The target is a leucine rich repeat variant from Micrococcales.

Target sequence: MADLAEYADSQLLEDPRTVPLVLRAAESSDDAEVLDNLARCGVTSEVLRKIAHNPAAAEHPLEHLIDLDQRWMTYPVTRRTDLTAEFIDRIARRLTDRTAIFHASSAPRASDETLRYLAGHPSAPPATAEQVAERLGATTMTAA

Starting minibinder sequence: PSLEDVDKMTAKQLVAFIRANAEKYGVEIDDDLRALMEEVENNPDYDEESVTPMLQFYAKKIVRKIQAQ

Co-folded model of the target and the binder:
């Protein structure tokens, strides 16, 4: 079966008959190389989000998605529960976008150390420290 | 409204709720929140999942201030 990784980049964007195939491949392919190649083809944000949700999208394609657009790709990547805390920490320490920093502080697999780093980040929105405090359960202002 | 009600709101409902209530309850619409609200308002193809976390966070902040009164 022909793999979508074999299409020329411009053909993927110009043929309406390939749009459903690209979305299906992004959603369903079990091949990380295919997913990485799709991400490099100048595809739409919808396709990139499908790649981010695909369990076969290993750390390499996921890092590429974040490099493409920290602001919109950090949440769909870092919300995944199948990622290691070490990977989440590596991503978090590279972030410069304010929205991305807040989104990474929502990551379910982020370690406490990573969360404290994000809360103290010079570019972090104030909401980041508030969310981290809620997650760590370290507030002394427990509701009565 | 309750925190559970916030979890059920769409992104458009969250933006409307925040615009209607933020000033009244002393919640600042900072540049980060504004950019997400504008994404929902101006991009017909916005991604519901990607915009929702920050919108929900601020909406819940407003709800907590309402409930504290």
């Amino acid at each position: 079966m022909a793999d979508l990784a074999e299409y020329a980049d411009s053909q993927l964007l110009e043929d309406p008959r390939t749009v459903p195939l690209v979305l299906r491949a992004a959603e369903s392919s079990d091949d990380a190389e295919v997913l990485d190649n799709l991400a490099r083809c100048g595809v739409t944000s919808e396709v990139l989000r499908k790649i981010a949700h695909n369990p076969a999208a290993a750390e390499h394609p996921l890092e590429h998605l974040i490099d493409l657009d920290q602001r919109w790709m950090t949440y769909p990547v870092t919300r995944r529960t199948d990622l290691t805390a070490e990977f989440i920490d590596r991503i978090a320490r590279r972030l410069t976008d304010r929205t991305a920093i807040f989104h990474a502080s929502s990551a379910p697999r982020a370690s406490d150390e990573t969360l404290r780093y994000l809360a103290g980040h010079p570019s972090a929105p104030p909401a980041t420290a508030e969310q981290v405090a809620e997650r760590l359960g370290a507030t002394t202002m427990t509701a009565a | 409204p309750s925190l559970e009600d916030v979890d059920k709101m769409t992104a458009k409902q969250l933006v409307a709720f925040i615009r209607a209530n933020a000033e009244k309850y002393g919640v600042e619409i900072d540049d980060d929140l504004r950019a997400l609200m504008e994404e929902v308002e101006n991009n017909p193809d916005y991604d519901e999942e990607s915009v929702t976390p920050m919108l929900q966070f601020y909406a819940k902040k407003i709800v907590r201030k309402i409930q504290a009164q």

However plausible they seem, the structures and binding effects below are computed, not measured.

Q: The template, meaning the best design so far, is at first the starting binder. How does a mutant with tryptophan in place of Phe57 compare with it?

A: Computed binding goes down. On the binder's fourth helix, Phe57 rests against target residues Phe102, Ala127, Glu130, Gln131 and Glu134. Tryptophan keeps these contacts except for Glu134, and binder Ser50 gains a hydrogen bond to the backbone of target Trp72. The larger ring may fit this patch less well.

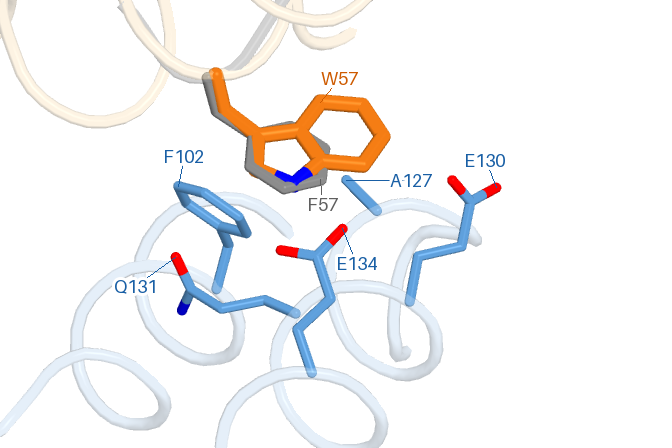
Tryptophan (orange) in place of binder Phe57 (gray), with target Phe102, Ala127, Glu130, Gln131 and Glu134 in blue. The close-ups each come from a single predicted structure, whose polar contacts are dashed; a bond that most other predictions lack is treated as absent in the text.

Q: What happens with glycine in place of Tyr58?

A: This substitution is expected to hurt. Tyr58, also on the fourth helix, lies against target Ala127. The mutant cannot be placed reliably on the target, so its contacts offer no explanation. In general, glycine both removes packing surface and makes a helix less stable.

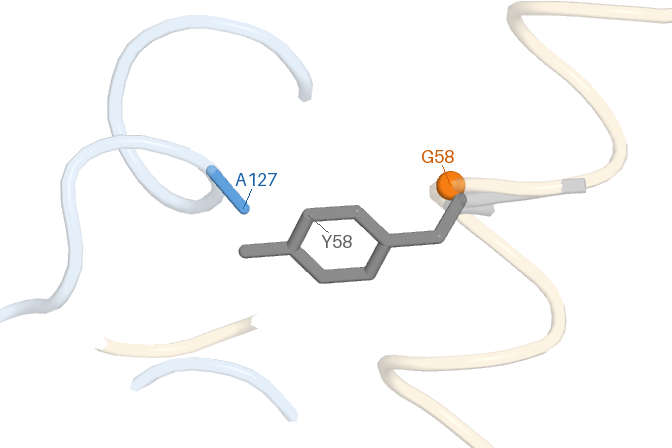
Glycine in place of binder Tyr58, with target Ala127.

Q: How does the binder fare with tryptophan in place of Asp47, a loop residue?

A: The change is predicted to be deleterious. Asp47 forms a salt bridge with target Arg49, which tryptophan gives up for contact with target Trp72. The aromatic contact apparently does not repay the loss of the charge pair.

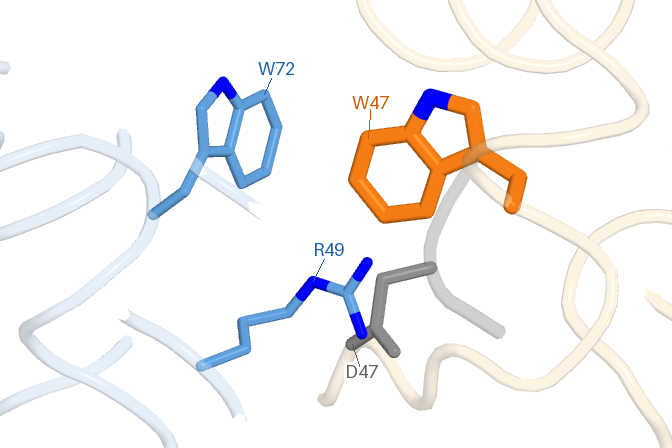
Tryptophan in place of binder Asp47, with target Arg49 and Trp72.

Q: What is the effect of glutamine in place of Glu49, on the fourth helix?

A: It lowers computed binding. Glutamate sits against target Tyr75, whereas glutamine only grazes that ring and target His53. The two side chains are similar in size, so the negative charge may be what holds this one in position, perhaps through attraction to target Arg49.

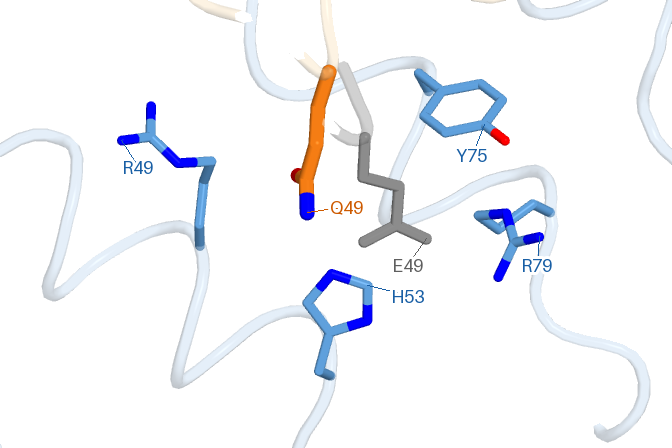
Glutamine in place of binder Glu49, with target Arg49, His53, Tyr75 and Arg79.

Q: On the binder's third helix, what does arginine in place of Leu36 do?

A: Computed binding goes up. Leucine hardly reaches target Arg71, while the longer arginine makes a hydrogen bond to target Thr99. It also brings a positive charge near that of Arg71, but the new bond seems to outweigh any repulsion. Arg36 joins the template.

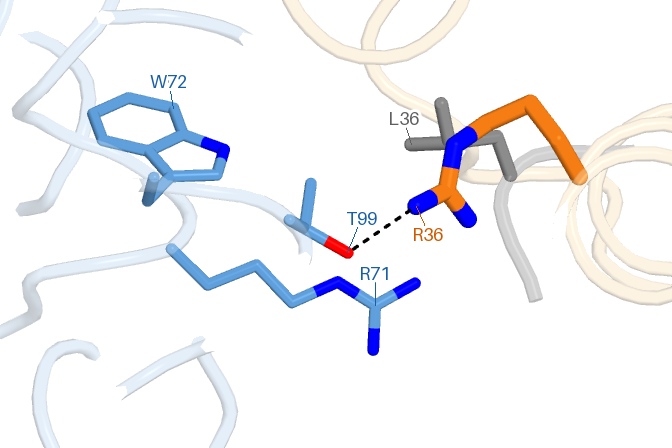
Arginine in place of binder Leu36, with target Arg71, Trp72 and Thr99.

Q: How does a mutant with valine in place of Tyr58 compare with this template?

A: It is expected to hurt badly. Tyrosine reaches target Ala127, but valine makes no lasting contact with the target, although binder Phe57 picks up contact with target Glu134. Valine is probably too short, and its branching near the backbone tends to suit helices poorly.

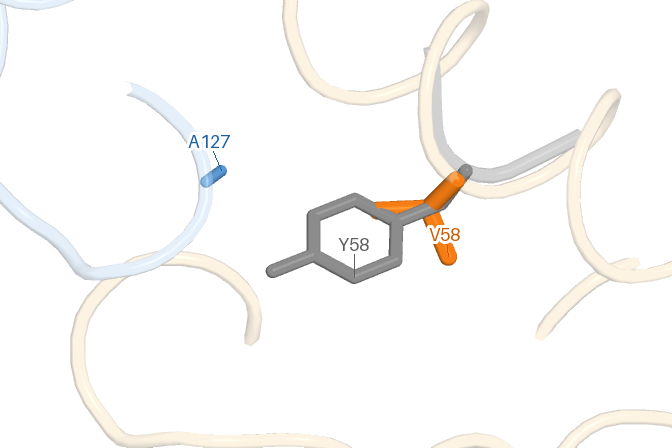
Valine in place of binder Tyr58, with target Ala127.

Q: What follows from alanine in place of Pro53, on the fourth helix?

A: Computed binding falls. The proline ring nestles against target Tyr75 and His103, and alanine retains only Tyr75. A salt bridge between binder Glu49 and target Arg49 also disappears. Alanine usually suits a helix better, but here proline seems to supply a shape that matches the aromatic surface.

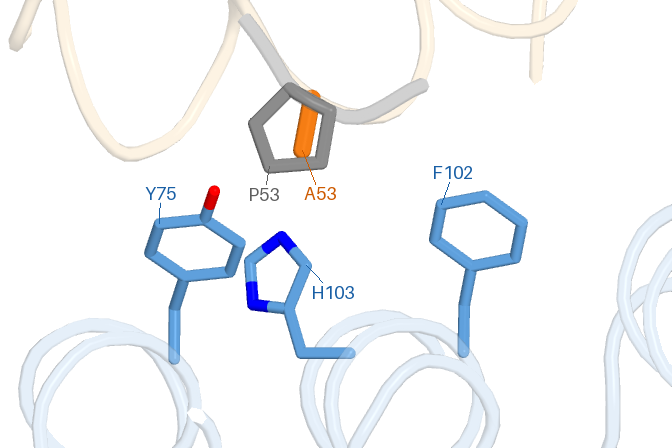
Alanine in place of binder Pro53, with target Tyr75, Phe102 and His103.

Q: On the same helix, what about threonine in place of Ser50?

A: This substitution is predicted to be beneficial. Both residues make a backbone hydrogen bond with target His103. Threonine adds a hydrogen bond to target Arg49 and leans against target Arg71. Its extra methyl group plausibly improves the fit while preserving a hydroxyl. The template now carries Arg36 and Thr50.

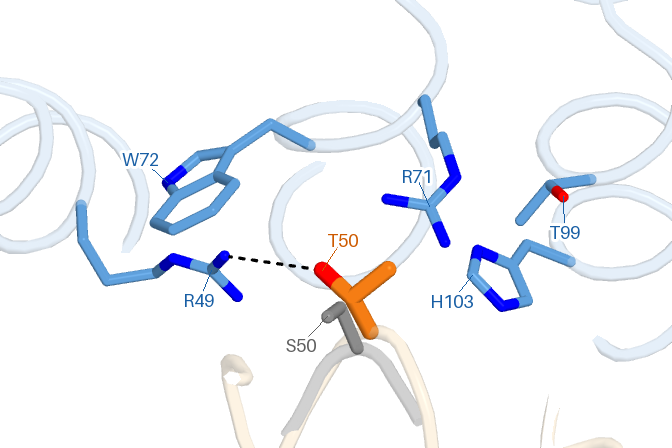
Threonine in place of binder Ser50, with target Arg49, Arg71, Trp72, Thr99 and His103.

Q: How does arginine in place of Phe57 affect the binder?

A: Computed binding drops sharply. Arginine still touches target Ala127, Glu130 and Gln131, and forms salt bridges with Glu130 and Glu134, but it loses target Phe102. Elsewhere, target Arg71 loses its salt bridge with binder Glu39 and its contact with binder Thr50, and binder Pro53 parts from target His103. Charge pairing appears to be a poor replacement for the aromatic ring.

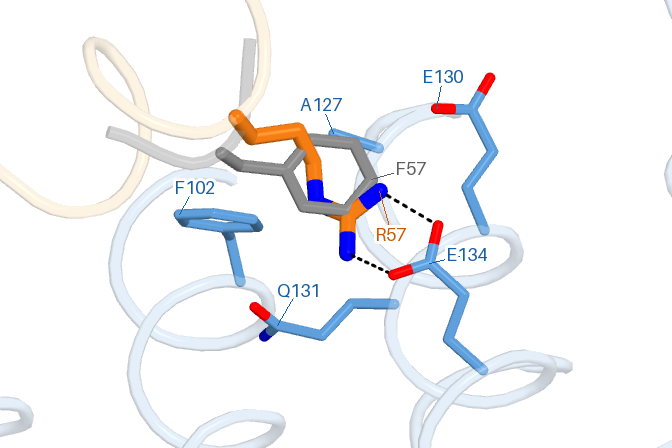
Arginine in place of binder Phe57, with target Phe102, Ala127, Glu130, Gln131 and Glu134.

Q: What is predicted for isoleucine in place of Thr50?

A: The substitution is expected to hurt. The backbone hydrogen bond with target His103 survives, but the side chain now meets target Trp72 instead of Arg71, and the hydrogen bond to target Arg49 is gone. Isoleucine is bulkier and has no hydroxyl, and either difference could matter beside these arginines.

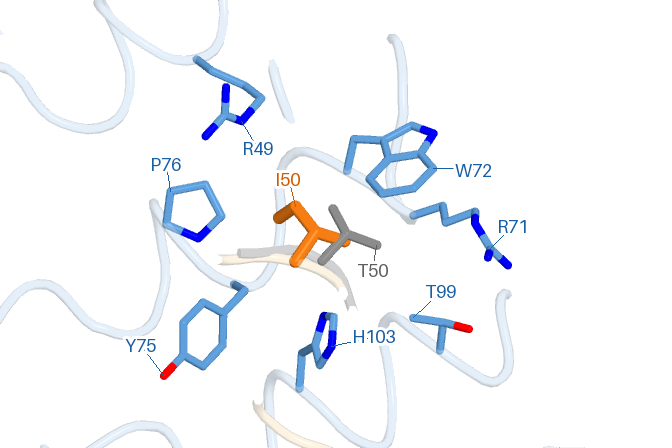
Isoleucine in place of binder Thr50, with target residues including Arg49, Arg71, Trp72 and His103.

Q: What happens with lysine in place of Tyr58?

A: Computed binding rises. Tyrosine's contact with target Ala127 gives way to a salt bridge with target Glu130. Target Glu134 also gains contact with binder Phe57 and a salt bridge with binder Lys61, though binder Asp30 now lies near the like-charged Glu130. Together with the glycine and valine mutants, this suggests that the position needs reach and benefits from positive charge. Lys58 is carried forward with Arg36 and Thr50.

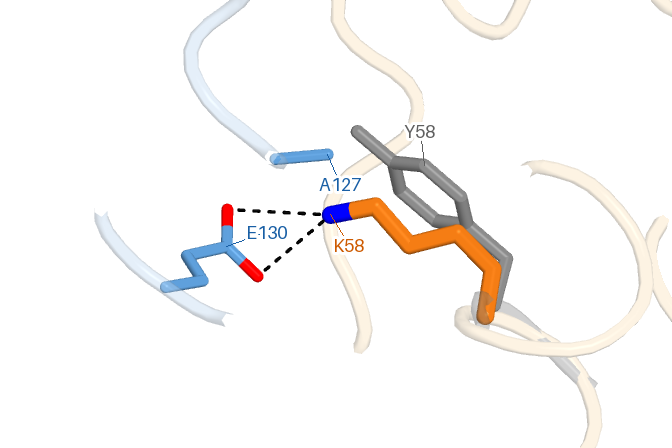
Lysine in place of binder Tyr58, with target Ala127 and Glu130.

Q: How does this template respond to leucine in place of Phe57?

A: The effect is predicted to be strongly deleterious. Leucine keeps contact with target Phe102, Ala127 and Gln131 but misses Glu130 and Glu134. Binder Glu39 also loses its salt bridge with target Arg71. Binder Asp30 and Arg36 no longer sit near like charges on the target, yet that does not compensate. Hydrophobicity alone seems insufficient without the ring's breadth.

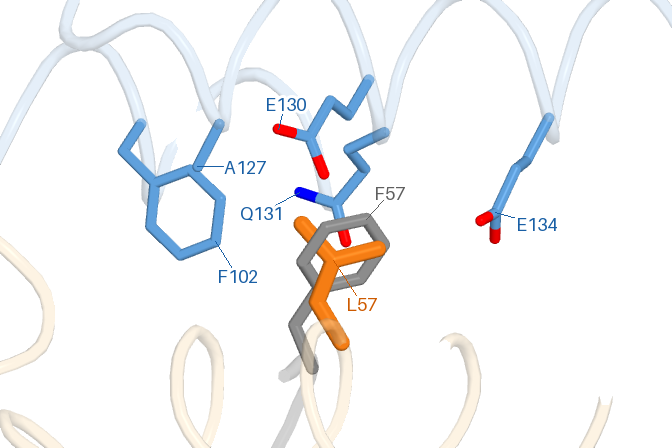
Leucine in place of binder Phe57, with target Phe102, Ala127, Glu130, Gln131 and Glu134.

Q: What does isoleucine in place of Phe57 do?

A: Computed binding goes down steeply. Phenylalanine spans the target patch between Phe102 and Glu134, but the mutant yields no dependable model of the complex, so contacts cannot be compared. A branched aliphatic side chain may be unable to cover the same surface as a flat ring.

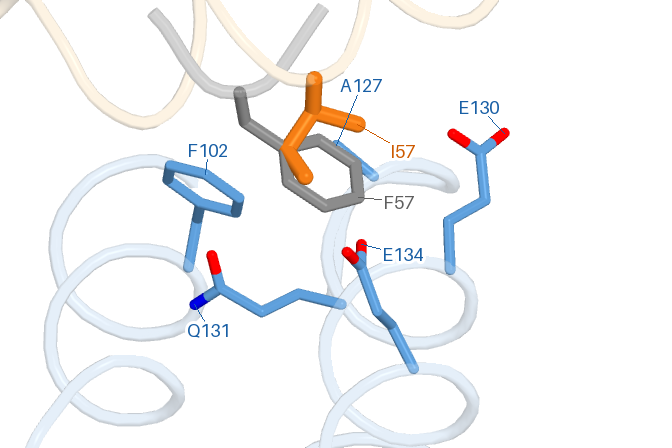
Isoleucine in place of binder Phe57, with target Phe102, Ala127, Glu130, Gln131 and Glu134.

Q: How does a mutant with tryptophan in place of Met54, on the fourth helix, fare?

A: This change is expected to hurt a great deal. Methionine lies against target Phe102 and Pro125, and tryptophan keeps both while adding Ala127. However, binder Asp32 separates from target Pro125, binder Glu49 from target Pro76, and binder Glu39 from its salt bridge partner, target Arg71. The rigid, bulky ring may shift the binder where flexible methionine lets it settle.

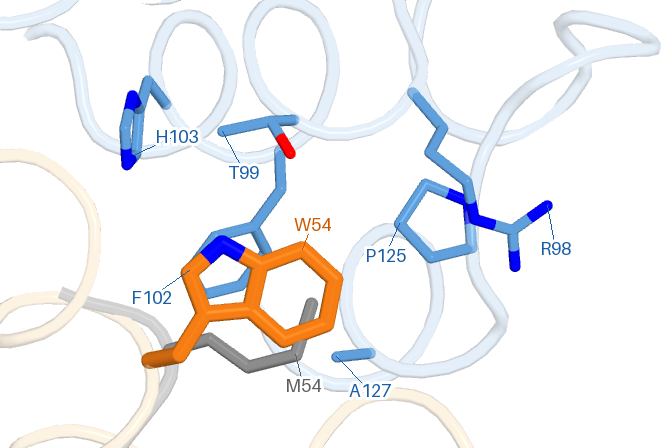
Tryptophan in place of binder Met54, with target residues including Phe102, Pro125 and Ala127.

Q: What is the effect of aspartate in place of Thr50?

A: Computed binding falls by a large margin. Aspartate forms a salt bridge with target Arg71, which threonine simply rests against, and touches target Trp72, while binder Met54 gains target Ala127. But the backbone hydrogen bond with target His103 is lost, as is the packing of binder Glu49 against target Arg49. Arg71 also parts from binder Glu39 and Arg36, so the new salt bridge may merely displace the one with Glu39.

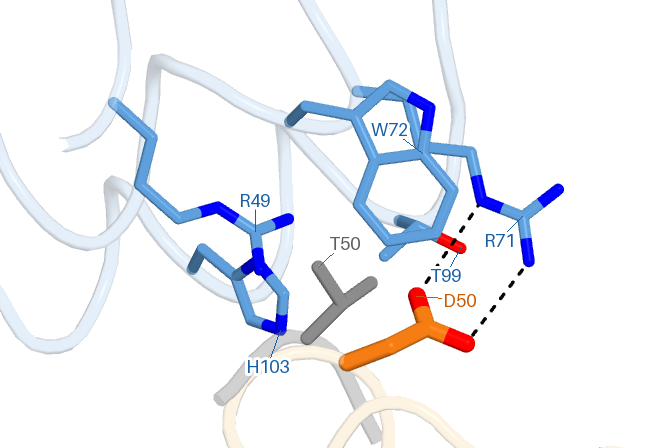
Aspartate in place of binder Thr50, with target Arg49, Arg71, Trp72, Thr99 and His103.

Q: Farther along the fourth helix, what about histidine in place of Arg64?

A: The substitution is predicted to be about neutral. Arginine forms a salt bridge with target Glu134, whereas histidine has no persistent partner on the target. That bridge may matter little because binder Lys61 also pairs with Glu134. The template keeps Arg64.

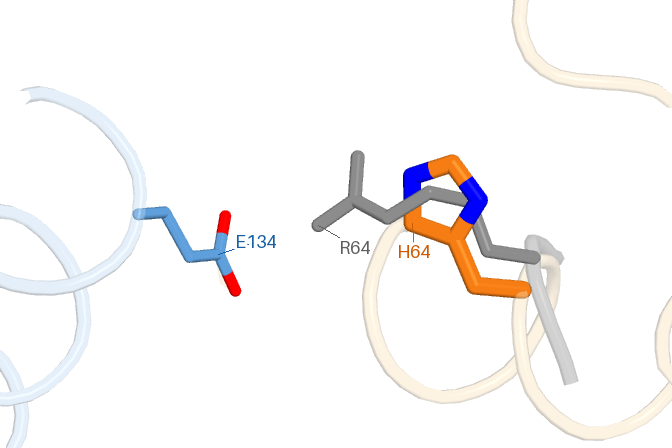
Histidine in place of binder Arg64, with target Glu134.

The best design overall has arginine in place of Leu36, threonine in place of Ser50 and lysine in place of Tyr58. Its computed binding is far better than that of the starting binder, and its interface is modelled with confidence.

Final sequence: PSLEDVDKMTAKQLVAFIRANAEKYGVEIDDDLRARMEEVENNPDYDEETVTPMLQFKAKKIVRKIQAQ

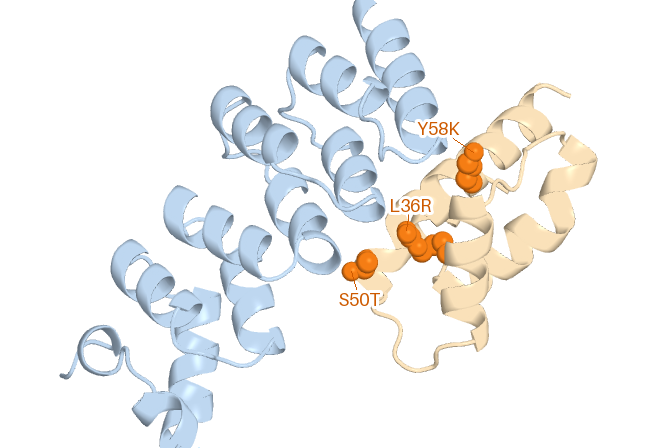
The final complex, with the target in pale blue, the binder in pale orange and the substituted side chains Arg36, Thr50 and Lys58 as orange spheres.

Against this target, the predictions favor an interface carried by closely fitted side chains on the binder's fourth helix. Position 57 prefers phenylalanine, against target Phe102 and the stretch from Ala127 to Glu134, over every alternative tried. Flexible Met54 suits target Phe102 and Pro125, and the ring of Pro53 suits target Tyr75 and His103. At position 50, the preference is for small, uncharged threonine beside target Arg71 and His103.

Around that core, the models favor polar partners: acidic binder residues at 47 and 49 near target Arg49, a long hydrogen bond donor at 36 for target Thr99, and a long, positive side chain at 58 for target Glu130. Binder Asp32, Glu39 and Lys61 pair with target Arg98, Arg71 and the Glu130/Glu134 patch respectively, though no mutant tests them directly. The salt bridge from binder Arg64 appears dispensable.

The predictions argue against tryptophan at binder positions 47, 54 or 57, aliphatic or charged replacements at 57, short residues at 58, and added bulk or negative charge at 50. They also caution against gaining a local contact at the cost of established ones elsewhere in the interface.